The target was bacterial 6,7-dimethyl-8-ribityllumazine synthase, an enzyme of riboflavin biosynthesis. The site comprised the loop around Asp17 and Arg19, a stretch from Ser49 to Phe56, the helix end and loop from Gln73 to Asp78, and a flank including Gln113 and His160.

Target sequence: MGQTELHFSDLHARASDLRLAVVAGRYNPRVADSLLEGALGALRELGLSEGQVEIFRVPGAFELPLLAKELAQIGSFDAIVCLGAVIRGDTSHFDYVCEGVTQGLMQAMLQTQVPMAFGVLTTEDEAQALARSGRNEHNKGREAALTAVEMALLQQRIRHGKPA

Starting minibinder, 92 residues: MSEKADRDLFLRLLYPITMMLNPEHAPAAREEMARMLAEDLGLSEEEARRRADEFIDLIDMRELARLKARRDRDRLRELVRRAYREVRRRIQ

Predicted complex (target, then binder):
Amino acid sequence: MGQTELHFSDLHARASDLRLAVVAGRYNPRVADSLLEGALGALRELGLSEGQVEIFRVPGAFELPLLAKELAQIGSFDAIVCLGAVIRGDTSHFDYVCEGVTQGLMQAMLQTQVPMAFGVLTTEDEAQALARSGRNEHNKGREAALTAVEMALLQQRIRHGKPA
Amino acid sequence: MSEKADRDLFLRLLYPITMMLNPEHAPAAREEMARMLAEDLGLSEEEARRRADEFIDLIDMRELARLKARRDRDRLRELVRRAYREVRRRIQ
């Protein structure tokens, strides 16, 4: 009671001026498309219109940091939702790809000061990835979209004055 | 056009107008803005291209580039918003 927190209805009312980019990899399409669906569903539930969301597709998760940084540098997006699936194979490349994506997005976000929500699944197999990209509250794309909006609004509050 | 649809069009135009700063991307960005105006405002192809050119001409591109380089998203948006409002006034 003594704490003010953002509620779903509060996010909806405040999101009307946001412009978001969603960047989704194509690799592992069953998982990747489900992450995208989850993210877009969350944005729709928050009241963002089609004109507030621009969708970009890239080959895979490894390409996310470059495009996210370029989009952030343009200066027209308030946050970027980054979606992809990296599923372990029989090689050690999995760890390098995952670390590269994670480090690249962190650097891009800090260098551009544009929120980049991490909706990248890194799992042992496709079954685990599908379990985390289902039609439920635990869909990683949905969670990333909600995080992106919250961070965009938090930045607006910091730049334009006192939180509500 | 509703105020929400008008806001959406403005927000969508932010991306291509900043792409105008790169000469290699500028022709495609101009065509994209014309397409958006034609589609959303019901303009002919010719009128949409004319209005896109007017929108671009109303923006001080050196100031846009400076604000982008400073990562001043608020002022960048306000610069673009003023040009957009003027074009919309001319269309109505």
């Amino acid at each position: 009671m003594g704490q003010t927190e953002l509620h779903f209805s509060d996010l909806h009312a405040r999101a009307s001026d946001l412009r978001l980019a969603v960047v989704a990899g194509r690799y592992n399409p069953r998982v990747a498309d489900s992450l995208l669906e989850g993210a877009l569903g969350a944005l729709r539930e928050l009241g963002l219109s089609e004109g507030q969301v621009e969708i970009f597709r890239v080959p895979g998760a490894f390409e996310l940091p470059l495009l996210a940084k370029e989009l952030a540098q343009i200066g027209s997006f308030d946050a970027i939702v980054c979606l992809g699936a990296v599923i372990r194979g029989d090689t050690s490349h999995f760890d390098y790809v995952c670390e590269g994506v994670t480090q690249g997005l962190m650097q891009a976000m800090l260098q551009t000061q544009v929120p980049m929500a991490f909706g990248v699944l890194t799992t042992e197999d496709e079954a685990q990835a599908l379990a985390r990209s289902g039609r439920n509250e635990h869909n990683k794309g949905r969670e990333a979209a909600l995080t992106a909006v919250e961070m965009a609004l938090l930045q607006q509050r910091i730049r334009h004055g006192k939180p509500a | 056009m509703s105020e929400k649809a008008d806001r959406d069009l403005f927000l969508r135009l932010l991306y291509p107008i900043t792409m105008m700063l790169n000469p290699e991307h500028a022709p495609a960005a101009r065509e994209e803005m014309a397409r958006m105006l034609a589609e959303d405002l019901g303009l002919s192809e010719e009128e949409a291209r004319r209005r896109a050119d007017e929108f671009i001409d109303l923006i001080d591109m050196r100031e846009l580039a400076r604000l982008k380089a400073r990562r001043d998203r608020d002022r960048l948006r306000e610069l673009v918003r003023r040009a957009y409002r003027e074009v919309r006034r001319r269309i109505q």

All structures and outcomes here came from computation, and none was measured.

Step 1. As long as L11Y+T18V was included, the binder was predicted to underperform the running best, then the starting design. Binder Leu11 had packed against target Asp17 and Arg19, with a backbone hydrogen bond to Arg19, while binder Thr18 grazed target Ile74 and Ser76. The variant could not be placed reliably, and neither substitution could be singled out. Both were dropped.

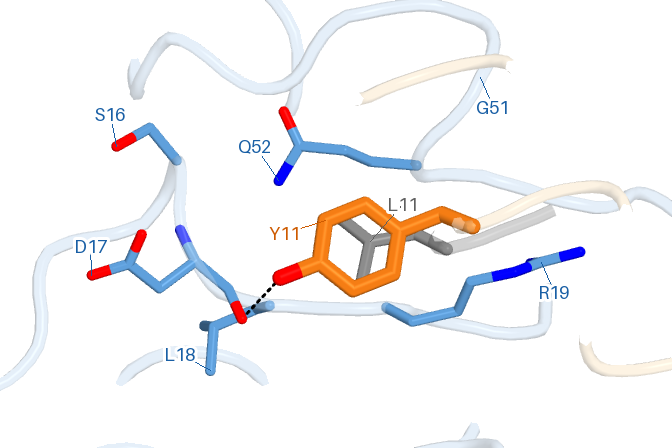
L11Y near target Asp17, Arg19 and Gln52, with the old side chain gray, the new one orange and target residues blue. Each close-up shows one of several predicted models, with close polar atoms joined by dashes; some don't hold up in repeat predictions, and the text doesn't count them.

Step 2. Y15M: a better binder, by prediction. On the binder's first helix, Met15 lay against target Ile74 and Phe77, as Tyr15 had. A flexible nonpolar chain may have fitted this hydrophobic patch more easily than a rigid phenol. Elsewhere, binder Arg81 gained a salt bridge to target Asp17 and binder Arg71 reached target Gln113, though binder Leu11 and Leu14 lost some packing. Y15M was carried forward.

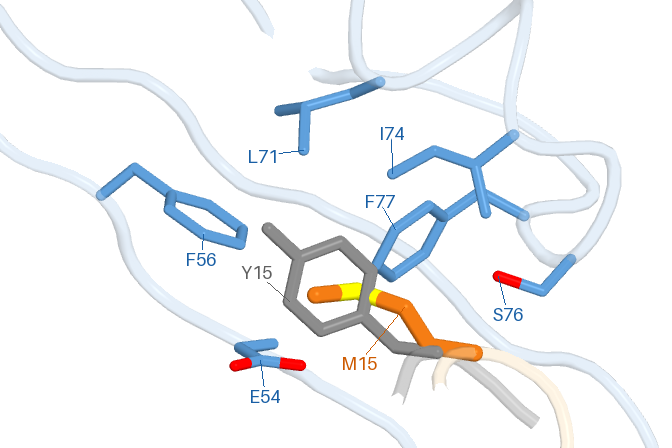
Y15M beside target Phe56, Ile74 and Phe77.

Step 3. Modelled engagement of the target by the D8Q variant waned sharply. Binder Asp8 had hydrogen-bonded to target Ser49 and rested on Gly51; with glutamine, no trustworthy pose emerged. The short carboxylate probably suited this spot better than a longer, neutral amide. Asp8 stayed.

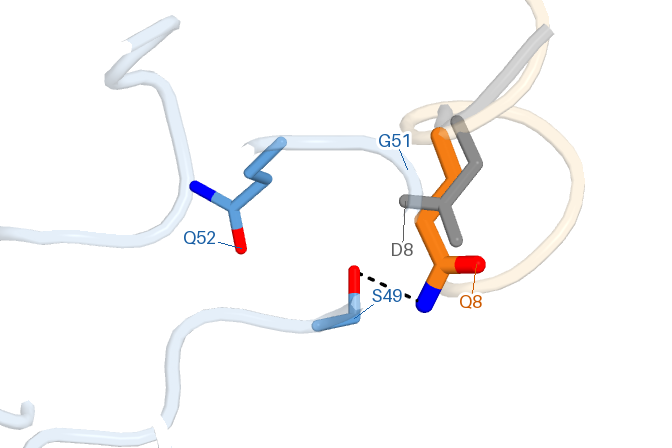
D8Q beside target Ser49, Gly51 and Gln52.

Step 4. In this model, R77V appeared to leave the binder worse at binding the target. Arg77, on the binder's fifth helix, had formed a salt bridge with target Asp78 and a hydrogen bond to the Asp17 backbone. Valine, short and uncharged, made no lasting contact. New contacts from binder Lys68, Arg71 and Arg73 apparently did not compensate, and Arg77 was kept.

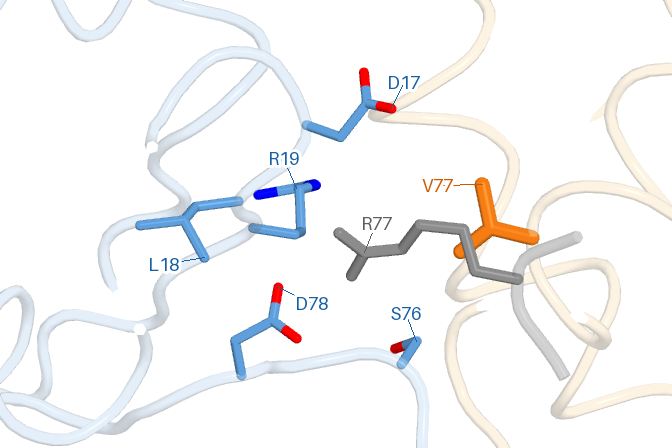
R77V near target Asp17 and Asp78.

Step 5. The R71K+D74R pair boosted predicted affinity for the target. In a binder loop, Lys71 kept the packing on target Gln113 but lacked the arginine's hydrogen bonds to the Gln111 and Thr112 backbone. Binder Arg74 still lay against target His160, without the aspartate's hydrogen bond. These contacts did not explain the gain, and neither substitution could be credited alone. Both entered the running best.

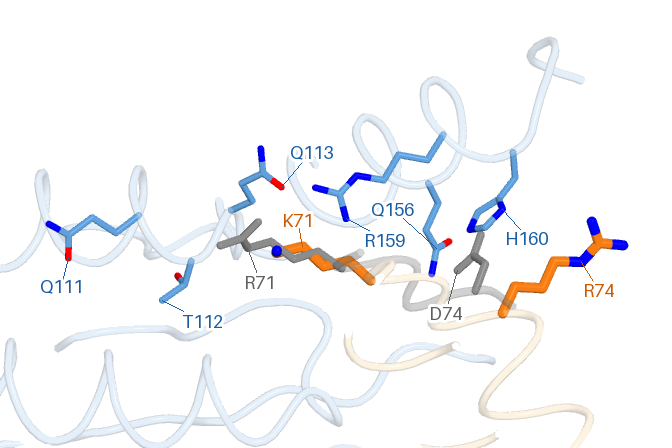
R71K+D74R near target Gln111, Thr112, Gln113 and His160.

Step 6. With R12T+M15L in place, the modelled target was engaged far worse than by the running best. Binder Arg12 had lain on target Gly51, and binder Met15 on target Phe56, Ile74 and Phe77. The variant had no dependable pose. Branched leucine may have fitted the patch poorly, or threonine may have weakened the helix; the pair could not distinguish these and was discarded.

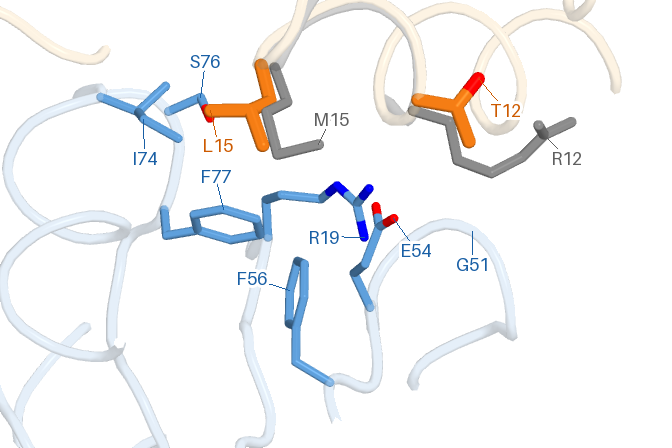
R12T+M15L laid onto the earlier design's pose, near target Gly51, Phe56, Ile74 and Phe77.

Step 7. As long as L11F was included, the binder was expected to outbind the running best. By now binder Leu11 packed only on target Gln52. Phenylalanine kept the backbone hydrogen bond to Arg19 and spread across target Asp17, Arg19, Gly51 and Gln52, its broad face plausibly covering their nonpolar portions. Binder Arg7 and Asp8 gained hydrogen bonds to target Gln52 and the Gly51 backbone, respectively, and binder Leu14 settled on target Arg19. L11F was adopted.

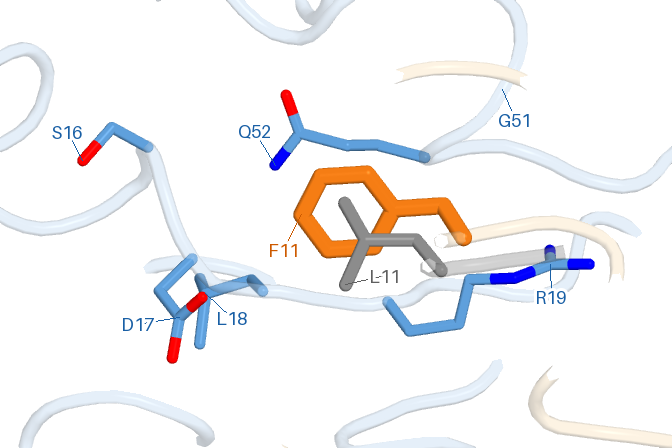
L11F among target Asp17, Arg19, Gly51 and Gln52.

Step 8. R74L: essentially no change in predicted binding. Binder Arg74 had only brushed target Asp17, Gln156 and His160, whereas leucine packed on the latter two. Since removing the charge and adding packing made little difference, the position seemed peripheral. Arg74 remained.

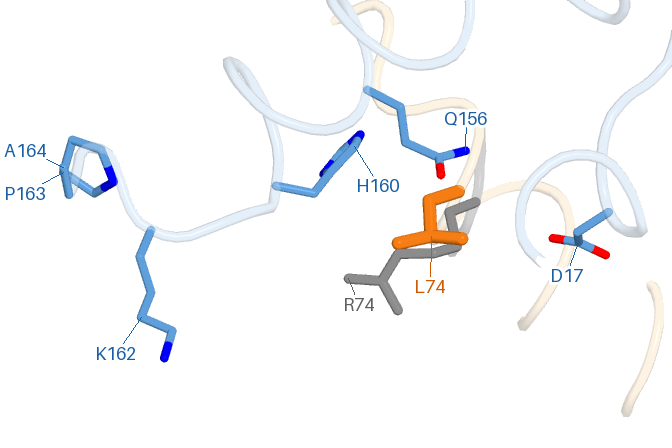
R74L near target Asp17, Gln156 and His160.

Step 9. Computed engagement of the target by the K68Y variant waned. Lys68, on the binder's fourth helix, had hydrogen-bonded to the backbone of target Ile74. Tyrosine bonded to the Gln73 backbone instead and still touched Gly75, while binder Leu14 lost target Arg19. A flexible amine may have suited the carbonyls at this helix end better than a bulky phenol. Lys68 stayed.

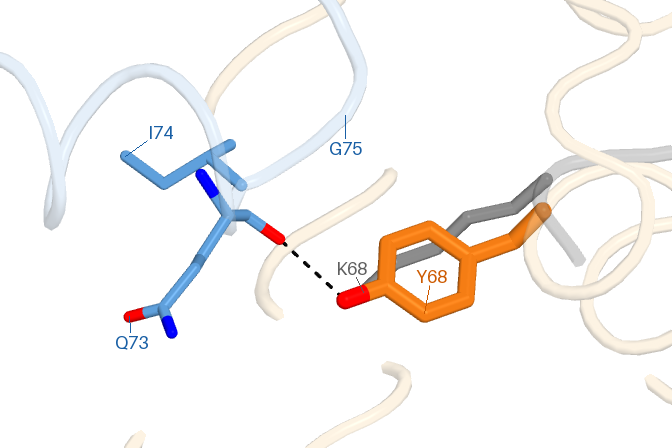
K68Y beside target Gln73, Ile74 and Gly75.

Step 10. In this model, R12Q+T18N appeared to leave the binder worse at binding the target. Binder Gln12, like the arginine, scarcely reached target Arg19 and Gly51. Binder Asn18 kept the threonine's packing on target Ile74 and added hydrogen bonds to the Ile74 and Gly75 backbone. However, packing of binder Leu14 on target Arg19 and binder Lys68 on target Gly75 disappeared, perhaps outweighing the new bonds. The responsible substitution was unclear, and both were dropped.

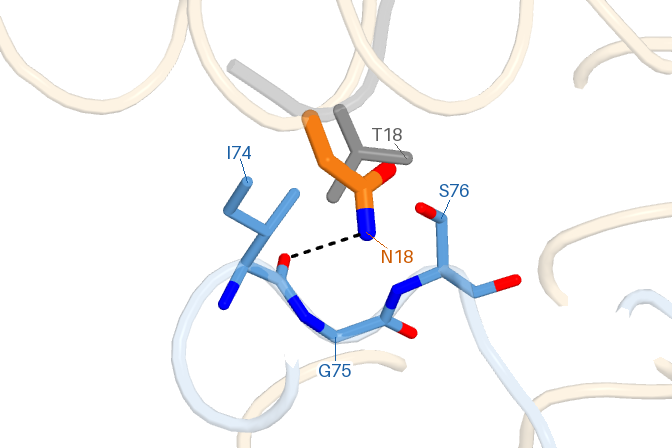
T18N beside target Ile74, Gly75 and Ser76.

Step 11. The D72Q mutation spared predicted affinity for the target. Binder Asp72, in a loop, had hardly met target His160, and the longer glutamine packed against it. As in step 8, closer contact with this histidine brought no evident benefit. Asp72 was retained.

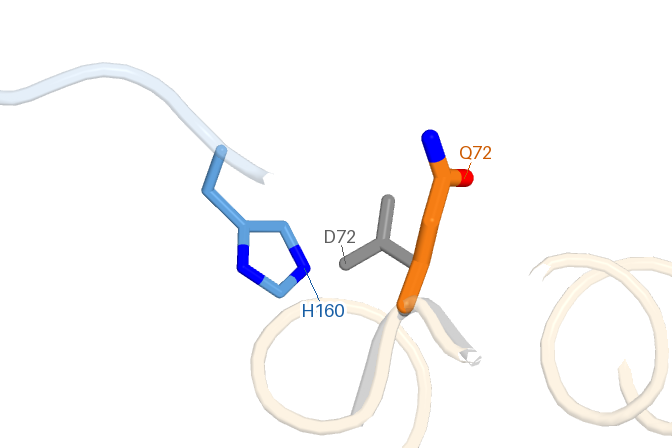
D72Q beside target His160.

Step 12. With F11Q+R74D in place, the modelled target was engaged far worse than by the running best. Binder Gln11 kept the backbone hydrogen bond and touched target Gly51 and Gln52, but no longer packed on Asp17 or Arg19. Binder Asp74 regained its hydrogen bond to target His160, while binder Leu14, Lys68 and Arg73 lost contacts. The missing ring was a plausible cause, though not an isolated one. Neither substitution was kept.

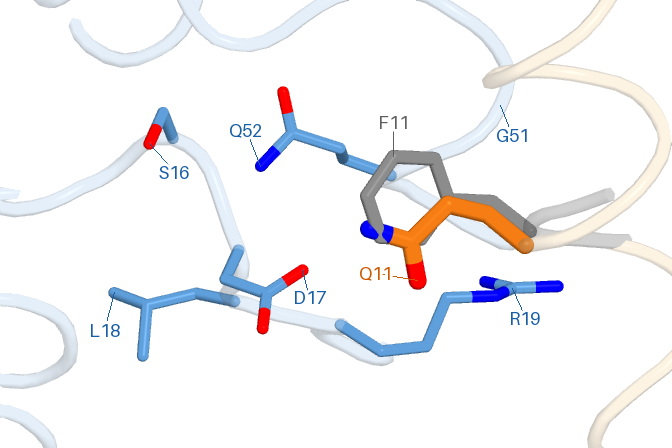
F11Q among target Asp17, Arg19, Gly51 and Gln52.

Step 13. As long as F11A was included, the binder was predicted to underperform the running best by a wide margin. Binder Ala11 preserved the backbone hydrogen bond to target Arg19 but packed only on Gly51, and binder Arg7 and Lys68 lost hydrogen bonds. This single substitution showed that the side chain mattered, probably through the surface it covered. Phe11 stayed.

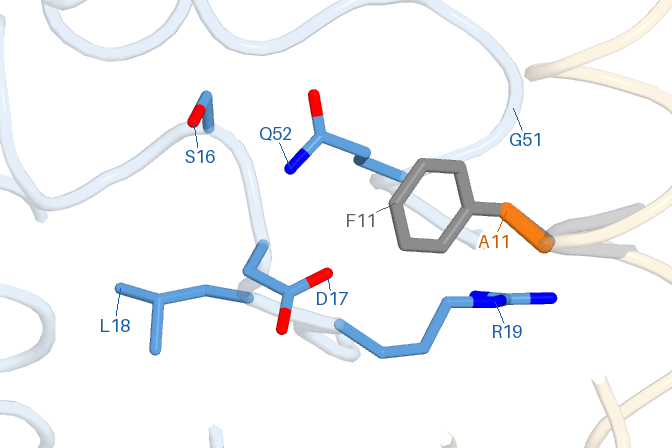
F11A among target Asp17, Arg19, Gly51 and Gln52.

Step 14. M15K: about the same binding, by prediction. Binder Lys15 still packed on target Ile74 and Phe77, and traded Phe56 for a salt bridge with Glu54. Its unbranched carbon chain likely stood in for methionine, with the new ion pair perhaps offsetting the lost packing. Met15 remained.

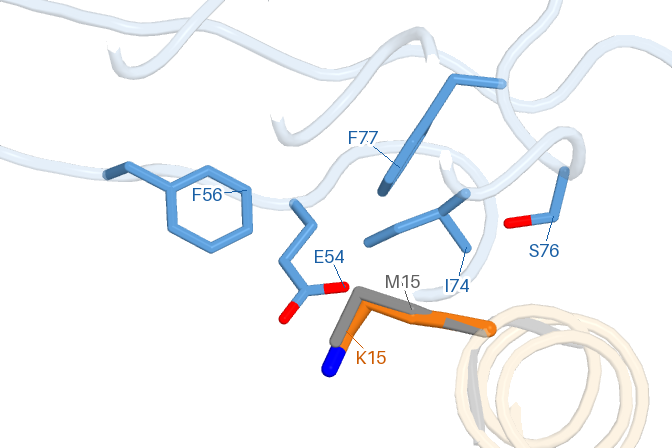
M15K beside target Glu54, Phe56, Ile74 and Phe77.

Step 15. Modelled engagement of the target by the L14E variant waned steeply. Binder Leu14 had packed on target Arg19; glutamate formed no salt bridge there and lay against Ser76. Binder Arg77 gained a hydrogen bond to the target Ser76 backbone but lost its salt bridge to Asp17. The added negative charge may have disturbed this already acidic neighborhood. L14E was dropped.

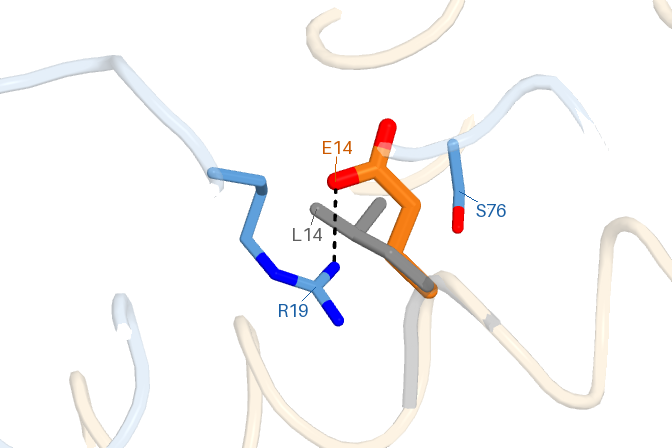
L14E near target Arg19 and Ser76.

The best design overall was that of step 7, carrying L11F+Y15M+R71K+D74R. It was predicted to bind far better than the start, with a confidently modelled interface.

Final sequence: MSEKADRDLFFRLLMPITMMLNPEHAPAAREEMARMLAEDLGLSEEEARRRADEFIDLIDMRELARLKARKDRRRLRELVRRAYREVRRRIQ

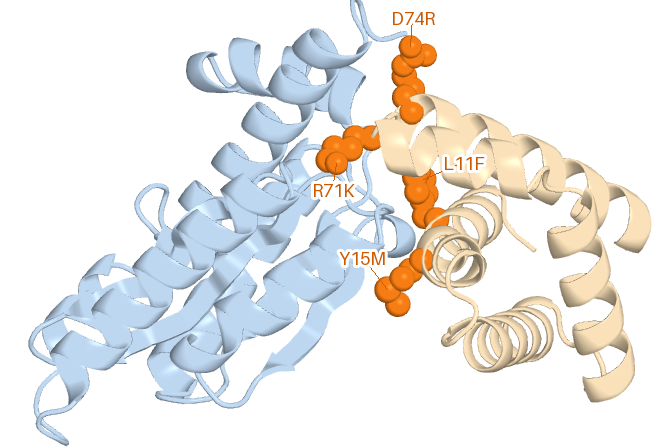
The final complex, with the target pale blue, the binder pale orange and side chains that differ from the start as orange spheres.

On the binder's first helix, the predictions favored phenylalanine at 11, covering target Asp17, Arg19, Gly51 and Gln52; aspartate at 8, beside target Ser49; leucine at 14, on target Arg19; and a flexible, unbranched methionine or lysine at 15, on target Ile74 and Phe77. Farther along, they favored binder Lys68 at the target Ile74 backbone and binder Arg77 against target Asp17 and Asp78, with binder Arg81 also pairing with Asp17. Binder Lys71 and Arg74 were favored as a pair, though positions 72 and 74 tolerated change. The predictions argued against shrinking 11 or 77, glutamine at 8, an acid at 14 and tyrosine at 15 or 68, and gave no clear reward for extra packing on target His160.